# Side-chain substitutions in a nanobody against a DUF7448 domain protein

Target, a DUF7448 domain-containing protein from unclassified Caudoviricetes: MSEQGEYVYEQLIGKTFDKVYQNGDVIYFEQDGEVVYKLAHDQSCCEHVYIESVVGDLNDLTGQPLYIAEVVYQDASEEADSDGYVPDSATWSFFKFATIKGYVDVRFHGSSNGYYSETAELFEKGSWGFNYV

Starting nanobody (both chains numbered sequentially): QVQLVESGGGLVQAGGSLRLSCAASESLSSILVMGWFRQAPGPEREFVATIHLKLGITYYRNSVKGRFTISRDNAKNTVYLQMNNMKPEDTAVYYCAALAPSSRIPGEYETYWGQGTQVTVSS

Predicted complex (target, then binder):
Amino acid sequence: MSEQGEYVYEQLIGKTFDKVYQNGDVIYFEQDGEVVYKLAHDQSCCEHVYIESVVGDLNDLTGQPLYIAEVVYQDASEEADSDGYVPDSATWSFFKFATIKGYVDVRFHGSSNGYYSETAELFEKGSWGFNYV
Amino acid sequence: QVQLVESGGGLVQAGGSLRLSCAASESLSSILVMGWFRQAPGPEREFVATIHLKLGITYYRNSVKGRFTISRDNAKNTVYLQMNNMKPEDTAVYYCAALAPSSRIPGEYETYWGQGTQVTVSS
């Protein structure tokens, strides 16, 4: 069974990117002028998933090999949203990246009625979900 | 907080050799990556070499491949840069860097920098 709340993106370790940037609620990773990875949520219906914050400088993830690439999922179900409402289900997705230049934490918050995915994940170019996020 | 102390810099003739040392204040087992950067007048600080301290995997700037070798001595908490066949364009202040867990923010990493050591290659 997969471990609870933690996953290492081994396929990213050692890779070098020429651009890493945020546009909306998606983080884009480029190699040779092409987007090759996205951090995003594939919307199913009525859940609300967004980038709550980016700690660190995304430009520190460029021009050097990644040495850290992982996600940690953490339950947030007892936290009130911006309207003071406590959703039925809520989850933090903490994406952690580093090169020797610096460390970056990309934080997604997701909330739902408990029936829809509320996590963010990494999409690779050529995978089924990449084009829809 | 990781402290880094460089040594071994100095003046060398073109074609000569120097070895830089970077002593860490902590065990290398608590540090993920160590490496060397350099800064010459005008240009930005540039990457030279890194070593992943768990896996032993090394990375080099293309212009130094075959001339420079990064290595470590775990017993001495020290990383070395052996610089052979040195050229005038290698003249720079060399900085040691370490990627290690942050002492300020649990669960995060920081890059720690040494003070730098001058390397001058005369023709």

All structures and binding outcomes here were predicted by computer, and none was measured at the bench.

1. The first mutant combined p.Tyr59Asn, p.Leu99Ser, p.Tyr109Arg and p.Thr111Lys. In the starting design, which served as the reference, CDR2 residue Tyr59 lay against target Gly14, Pro65 and Tyr67. In CDR3, Leu99 touched target Ala98, Tyr109 touched target Ile68 and Tyr103, and Thr111 hydrogen-bonded to the target backbone at Ile100 and Gly102. The set was computed to be strongly unfavorable, leaving no reliable binding pose. Polar and charged groups probably suited this largely nonpolar surface poorly.

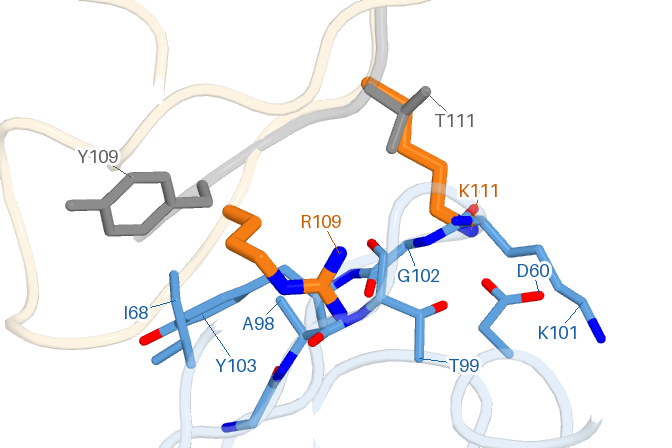
Substitutions p.Tyr109Arg and p.Thr111Lys overlaid on the reference pose near target Ile68, Lys101 and Tyr103, with old side chains gray, new ones orange and target residues blue. In every panel, a dashed line is a polar contact in that particular model; the text counts only contacts that most of the models share.

2. The substitutions p.His52Asn and p.Ser103Glu replaced a CDR2 histidine that rested on target Tyr67 and a CDR3 serine with no stable target contact. This mutant was computed to be unfavorable. The nanobody docked differently, with Asn52 hydrogen-bonded to the backbone of target Ile13 and Glu103 still without a steady partner. The new bond apparently did not compensate for leaving the original arrangement.

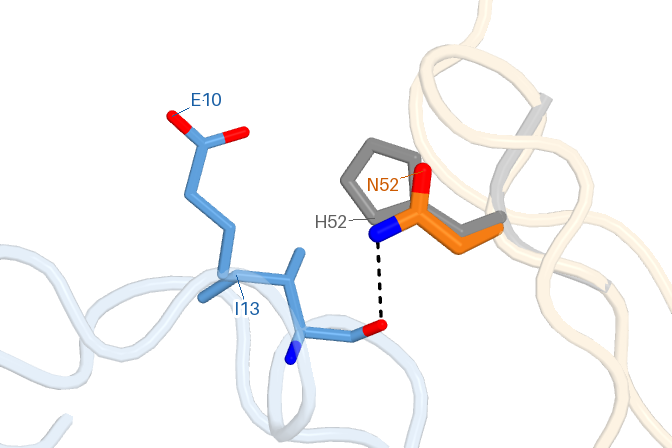
The p.His52Asn site near target Glu10 and Ile13, with the old binder overlaid on the new pose.

3. Next, p.Val33Thr was paired with p.Tyr59Ile. Val33, in CDR1, packed against target Tyr67 and Ile100, while Tyr59 covered target Gly14, Pro65 and Tyr67. The pair was computed to be highly unfavorable, and its position on the target became uncertain. Threonine resembles valine in shape but carries a hydroxyl, which may have been costly in a hydrophobic contact; losing the tyrosine ring could also have contributed.

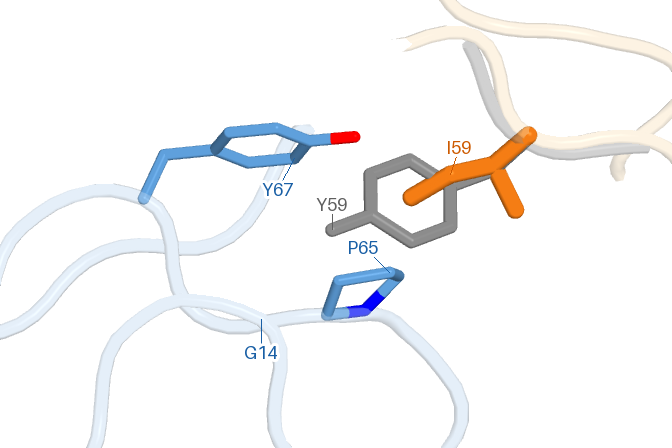
Substitution p.Tyr59Ile overlaid on the reference pose beside target Gly14, Pro65 and Tyr67.

4. In the p.Tyr59Phe and p.Leu99Gln mutant, the ring over target Pro65 lost its hydroxyl, and the leucine touching target Ala98 became an amide. The effect was computed to be strongly unfavorable, with no dependable docking. Because phenylalanine preserved the ring, the polar glutamine was the likelier cause, although neither substitution was tested alone.

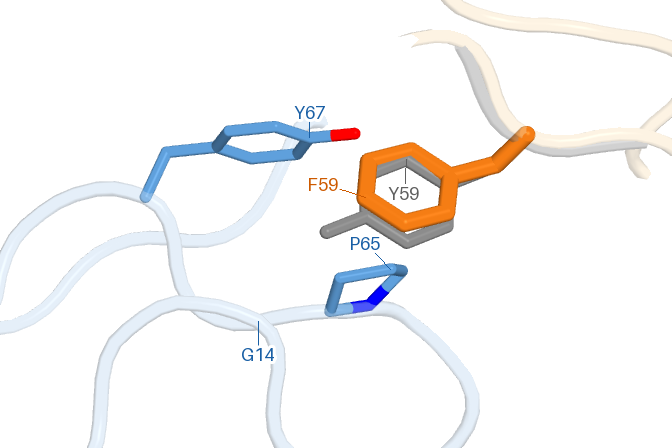
Substitution p.Tyr59Phe overlaid on the reference pose beside target Gly14, Pro65 and Tyr67.

5. Two CDR3 neighbors were altered by p.Glu108Leu and p.Tyr109Arg. Both had packed on target Tyr103; Glu108 also sat near the like charge of target Asp105, and Tyr109 reached target Ile68. The combination was computed to be very unfavorable and yielded no convincing complex. Any relief of charge repulsion was seemingly outweighed, perhaps by loss of the aromatic packing.

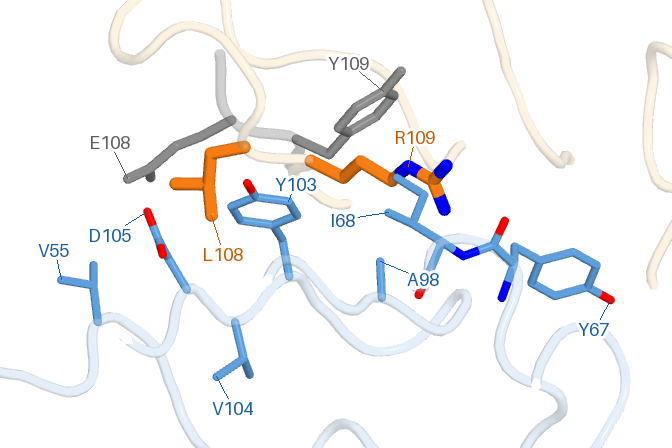
Substitutions p.Glu108Leu and p.Tyr109Arg overlaid on the reference pose near target Ile68, Tyr103 and Asp105.

6. Substitutions p.Val33Ala and p.Tyr109Glu acted on separate patches, the valine's contact with target Tyr67 and Ile100 and the tyrosine's with target Ile68 and Tyr103. Computed to be strongly unfavorable, the mutant had no well-defined pose. Alanine presumably left a gap in the first patch, while glutamate brought charge to the second.

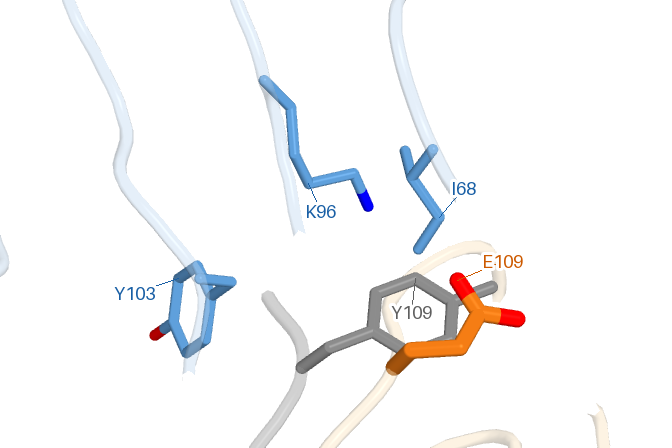
The p.Tyr109Glu site with target Ile68, Lys96 and Tyr103.

7. Another mutant carried p.Leu53Val and p.Thr111Ser. Leu53, in CDR2, had no steady target contact, whereas Thr111 packed on target Ile100 and Lys101 and hydrogen-bonded to the backbone of target Ile100 and Gly102. The pair was computed to be favorable and became the reference. Ser111 bonded to the backbone of all three target residues, and Val53 remained uninvolved. Dropping threonine's methyl group may have let the hydroxyl settle against the loop, though an indirect effect of Val53 could not be excluded.

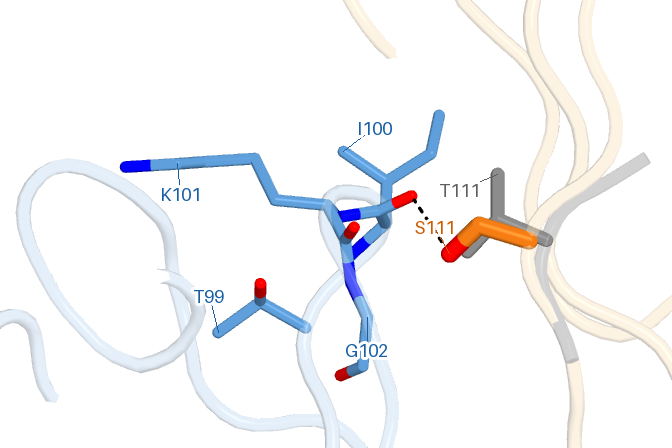
The p.Thr111Ser site with target Thr99, Ile100, Lys101 and Gly102.

8. The new reference received p.Tyr59Ile and p.Glu108Arg. Here Tyr59 packed on target Pro65, and Glu108 lay on target Tyr103 near Asp105. The result was computed to be unfavorable. Ile59 and Arg108 kept the respective packing contacts, the like-charge pairing disappeared, and binder Leu99 gained contact with target Ile100. These contacts did not explain the decline. Arginine formed no salt bridge with target Asp105, so reversing the charge may have gained little.

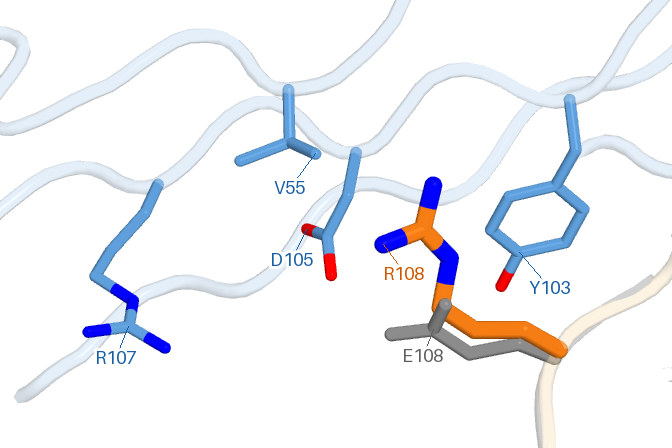
The p.Glu108Arg site with target Tyr103, Asp105 and Arg107.

9. With p.Leu32Ser and p.Glu108Leu, a CDR1 leucine touching target Tyr67 and Ile68 was shortened, and the glutamate on target Tyr103 was made nonpolar. This mutant was computed to be severely unfavorable and could not be placed reliably. Lost hydrophobic packing at position 32 was one possible reason, but Leu108 had now appeared in two such mutants and was also suspect.

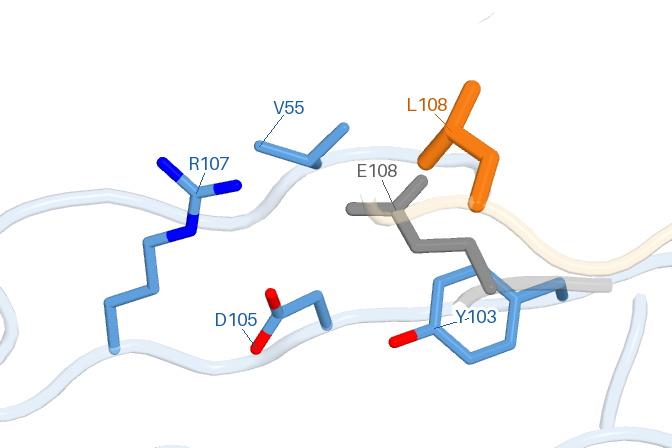
The p.Glu108Leu site with target Tyr103, Asp105 and Arg107.

10. Substitutions p.Ala98Thr and p.Leu99Phe enlarged adjacent CDR3 residues. Binder Ala98 grazed target Ile100, and Leu99 packed on target Ala98 and Thr99. The change was computed to be strongly unfavorable, with no trustworthy pose. Phenylalanine kept position 99 hydrophobic, so its rigid ring may have been a poor fit, or threonine may have disturbed the loop.

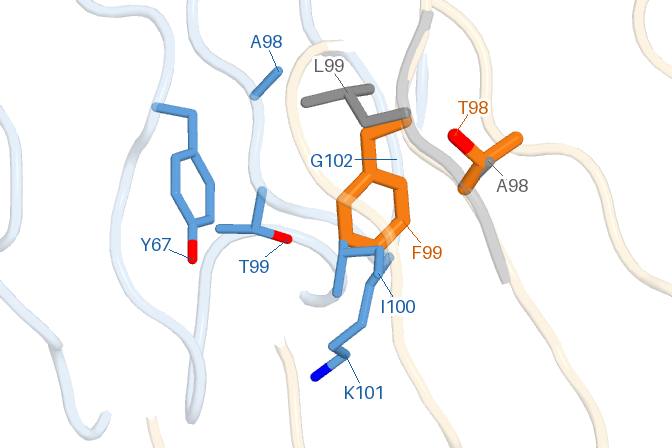
Substitutions p.Ala98Thr and p.Leu99Phe overlaid on the reference pose near target Tyr67, Ala98, Thr99 and Ile100.

11. One mutant brought together p.Gly35Thr, p.Glu108Leu, p.Tyr109Leu and p.Ser111Trp. Gly35, in CDR1, brushed target Ile100, Glu108 and Tyr109 shared target Tyr103, and Ser111 bonded to the target backbone from Ile100 to Gly102. Together they were computed to be highly unfavorable, and the docking was unresolved. Among several plausible causes, tryptophan removed the bonding hydroxyl and put great bulk against the target loop.

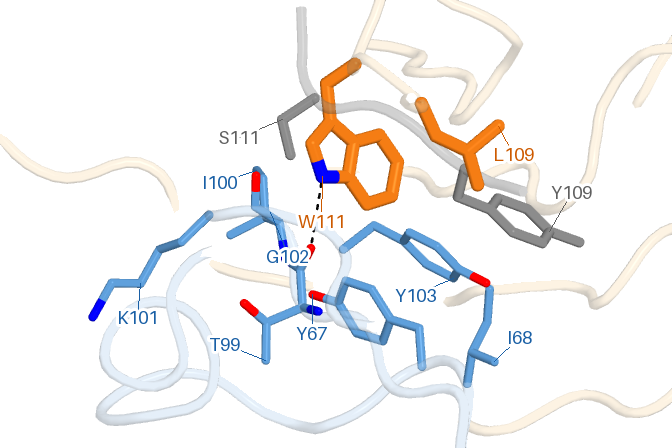
The p.Tyr109Leu and p.Ser111Trp sites with target Ile68, Ile100, Lys101 and Tyr103.

12. The next set comprised p.Val33Tyr, p.Gly35Asp, p.Tyr59Phe and p.Gly107Tyr. Val33 and, lightly, Gly35 touched target Ile100; Tyr59 met target Pro65; and Gly107 in CDR3 skimmed target Lys96 and Tyr103. This set was computed to be strongly unfavorable and gave no credible complex. Three small residues had grown at once, probably crowding the interface, and aspartate would have placed a charge beside target Ile100.

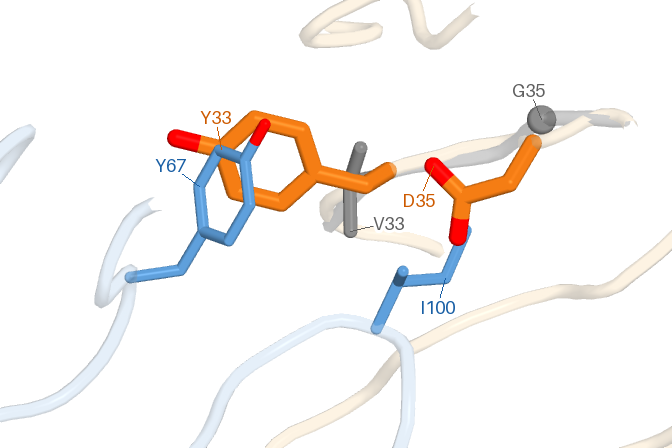
Substitutions p.Val33Tyr and p.Gly35Asp overlaid on the reference pose near target Tyr67 and Ile100.

13. Smaller, polar side chains were introduced by p.Val33Ser and p.Tyr59Asn, where valine had contacted target Tyr67 and Ile100 and tyrosine had contacted target Pro65. The outcome was computed to be very unfavorable, again without a settled pose. Valine had now been replaced by smaller, larger and similarly sized residues, always alongside other substitutions, and the results suggested that both its size and its hydrophobicity mattered.

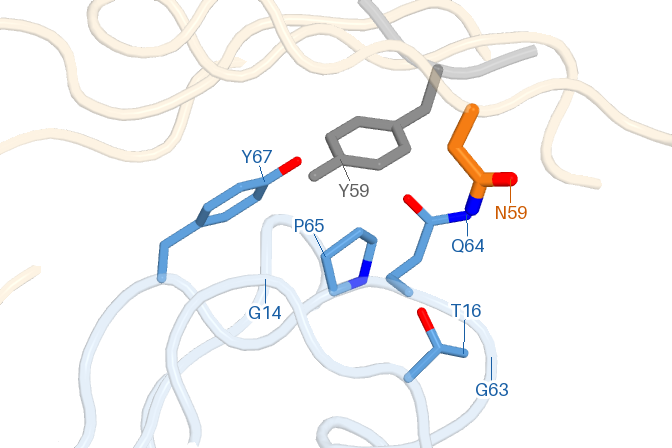
The p.Tyr59Asn site with target Gly14, Gln64, Pro65 and Tyr67.

14. Substitutions p.Gly35Arg, p.Tyr59Arg, p.Tyr109Ser and p.Ser111Thr replaced the residues facing target Ile100, Pro65, the Ile68–Tyr103 patch and the Ile100–Gly102 backbone, respectively. The mutant was computed to be strongly unfavorable, and no binding mode stood out. Thr111 had been accommodated in the starting design, so the bulky, charged arginines and the loss of the Tyr109 ring were likelier explanations.

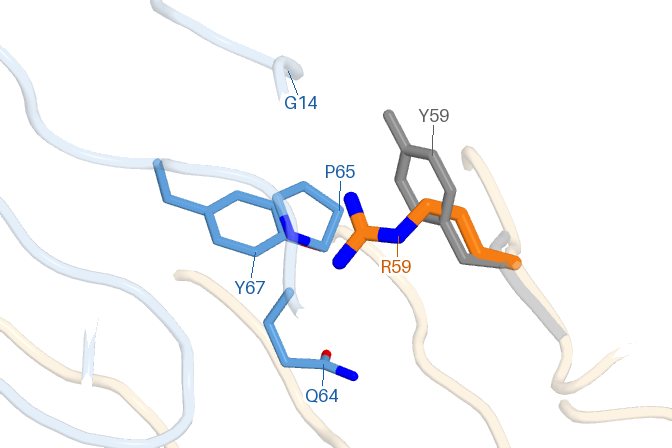
Substitution p.Tyr59Arg overlaid on the reference pose near target Gly14, Gln64, Pro65 and Tyr67.

15. A further mutant combined p.His52Ile, p.Leu55Thr, p.Ala98Val and p.Ile105Val. His52 packed on target Tyr67 and binder Ala98 grazed target Ile100, while Leu55 in CDR2 and Ile105 in CDR3 had no lasting target contact. The combination was computed to be favorable and was adopted as the reference. Ile52 only brushed target Tyr67, and the other new residues made no steady contact. Elsewhere, binder Phe47, Thr50 and Tyr59 gained packing on target Pro65, Tyr67 and Gly14, respectively, while binder Leu32, Phe37 and Thr50 lost it on target Ile68, Lys101 and Ile100. The benefit was probably indirect, through a small reseating of the nanobody, and could not be assigned to one substitution.

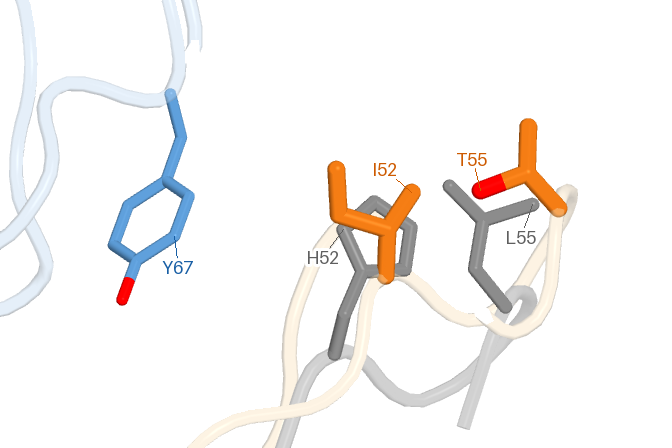
The p.His52Ile and p.Leu55Thr sites with target Tyr67.

16. Into this reference went p.Ala97Ser and p.Ser111Lys. Ala97, in CDR3, lightly touched target Ile100, and Ser111 both packed on that residue and bonded to its backbone. The pair was computed to be highly unfavorable, with no reliable placement. Lysine was probably too long to reproduce the hydroxyl's close hydrogen bond, and it brought positive charge near target Lys101.

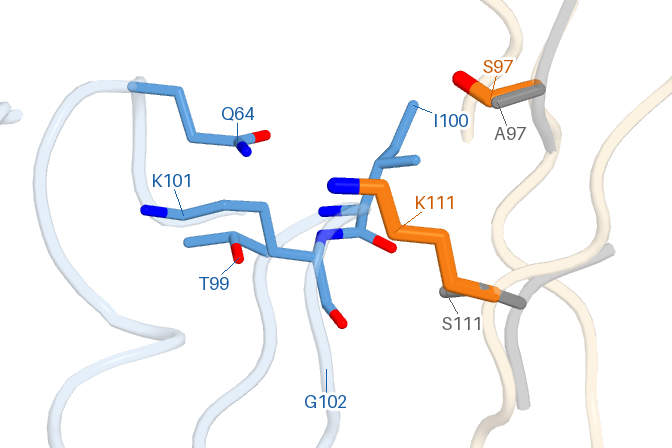
Substitutions p.Ala97Ser and p.Ser111Lys overlaid on the reference pose near target Ile100, Lys101 and Gly102.

17. Substitutions p.Thr50Phe, p.Ala97Leu, p.Leu99Asp and p.Tyr109Met were then combined. Thr50, in CDR2, hydrogen-bonded to target Tyr67, Ala97 grazed target Ile100, and Leu99 packed on target Tyr67 and Ala98. Tyr109 lay on target Ile68 and Tyr103 and now also bonded to target Glu70. The mutant was computed to be strongly unfavorable and lacked a defined pose. Likely costs included the two lost hydroxyls, added bulk and a carboxylate on a nonpolar patch.

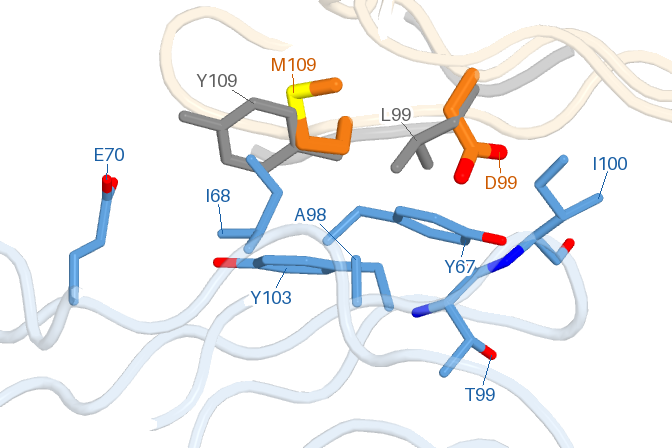
Substitutions p.Leu99Asp and p.Tyr109Met overlaid on the reference pose near target Tyr67, Ile68, Glu70, Ala98 and Tyr103.

The best design overall was mutant 15, carrying p.His52Ile, p.Leu53Val, p.Leu55Thr, p.Ala98Val, p.Ile105Val and p.Thr111Ser. It was computed to be far more favorable than the start, with a confidently predicted interface.

Final nanobody: QVQLVESGGGLVQAGGSLRLSCAASESLSSILVMGWFRQAPGPEREFVATIIVKTGITYYRNSVKGRFTISRDNAKNTVYLQMNNMKPEDTAVYYCAVLAPSSRVPGEYESYWGQGTQVTVSS

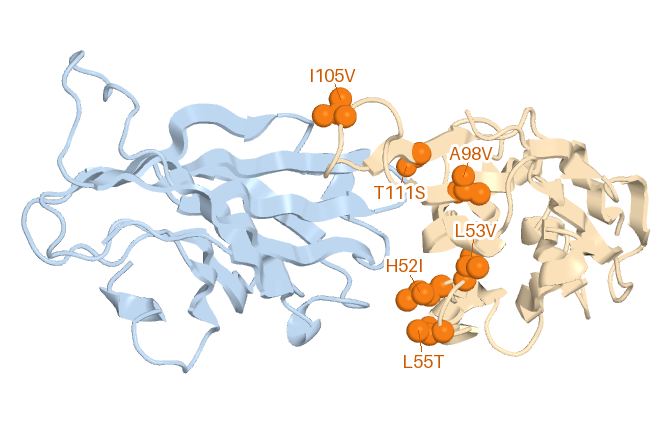
The whole final complex, with the target pale blue, the binder pale orange and side chains that differ from the start as orange spheres.

The predictions favored a binder that enclosed target Tyr67 and Ile100 with fitted hydrophobic side chains. Val33 touched both, Leu99 covered target Tyr67 and Ala98, and framework Phe37 and Trp113 packed on target Ile100. Aromatic residues flanked this core, with Phe47 and Tyr59 around target Pro65 and Tyr109 on target Ile68 and Tyr103. Hydroxyls supplied polar anchors: Thr50 to target Tyr67, Tyr109 to target Glu70, and the small Ser111 to the backbone of target Ile100. The backbone of Gly107 also bonded to target Lys96.

Although substitutions were only tested in groups, the predictions argued against bulk or charge at binder positions 35 and 111, and against replacing Val33, Tyr59, Leu99 or Tyr109. They also favored keeping Glu108, despite its proximity to target Asp105. The predicted gains came from modest changes at the periphery and a trimmed side chain at position 111, with the hydrophobic core residues left in place.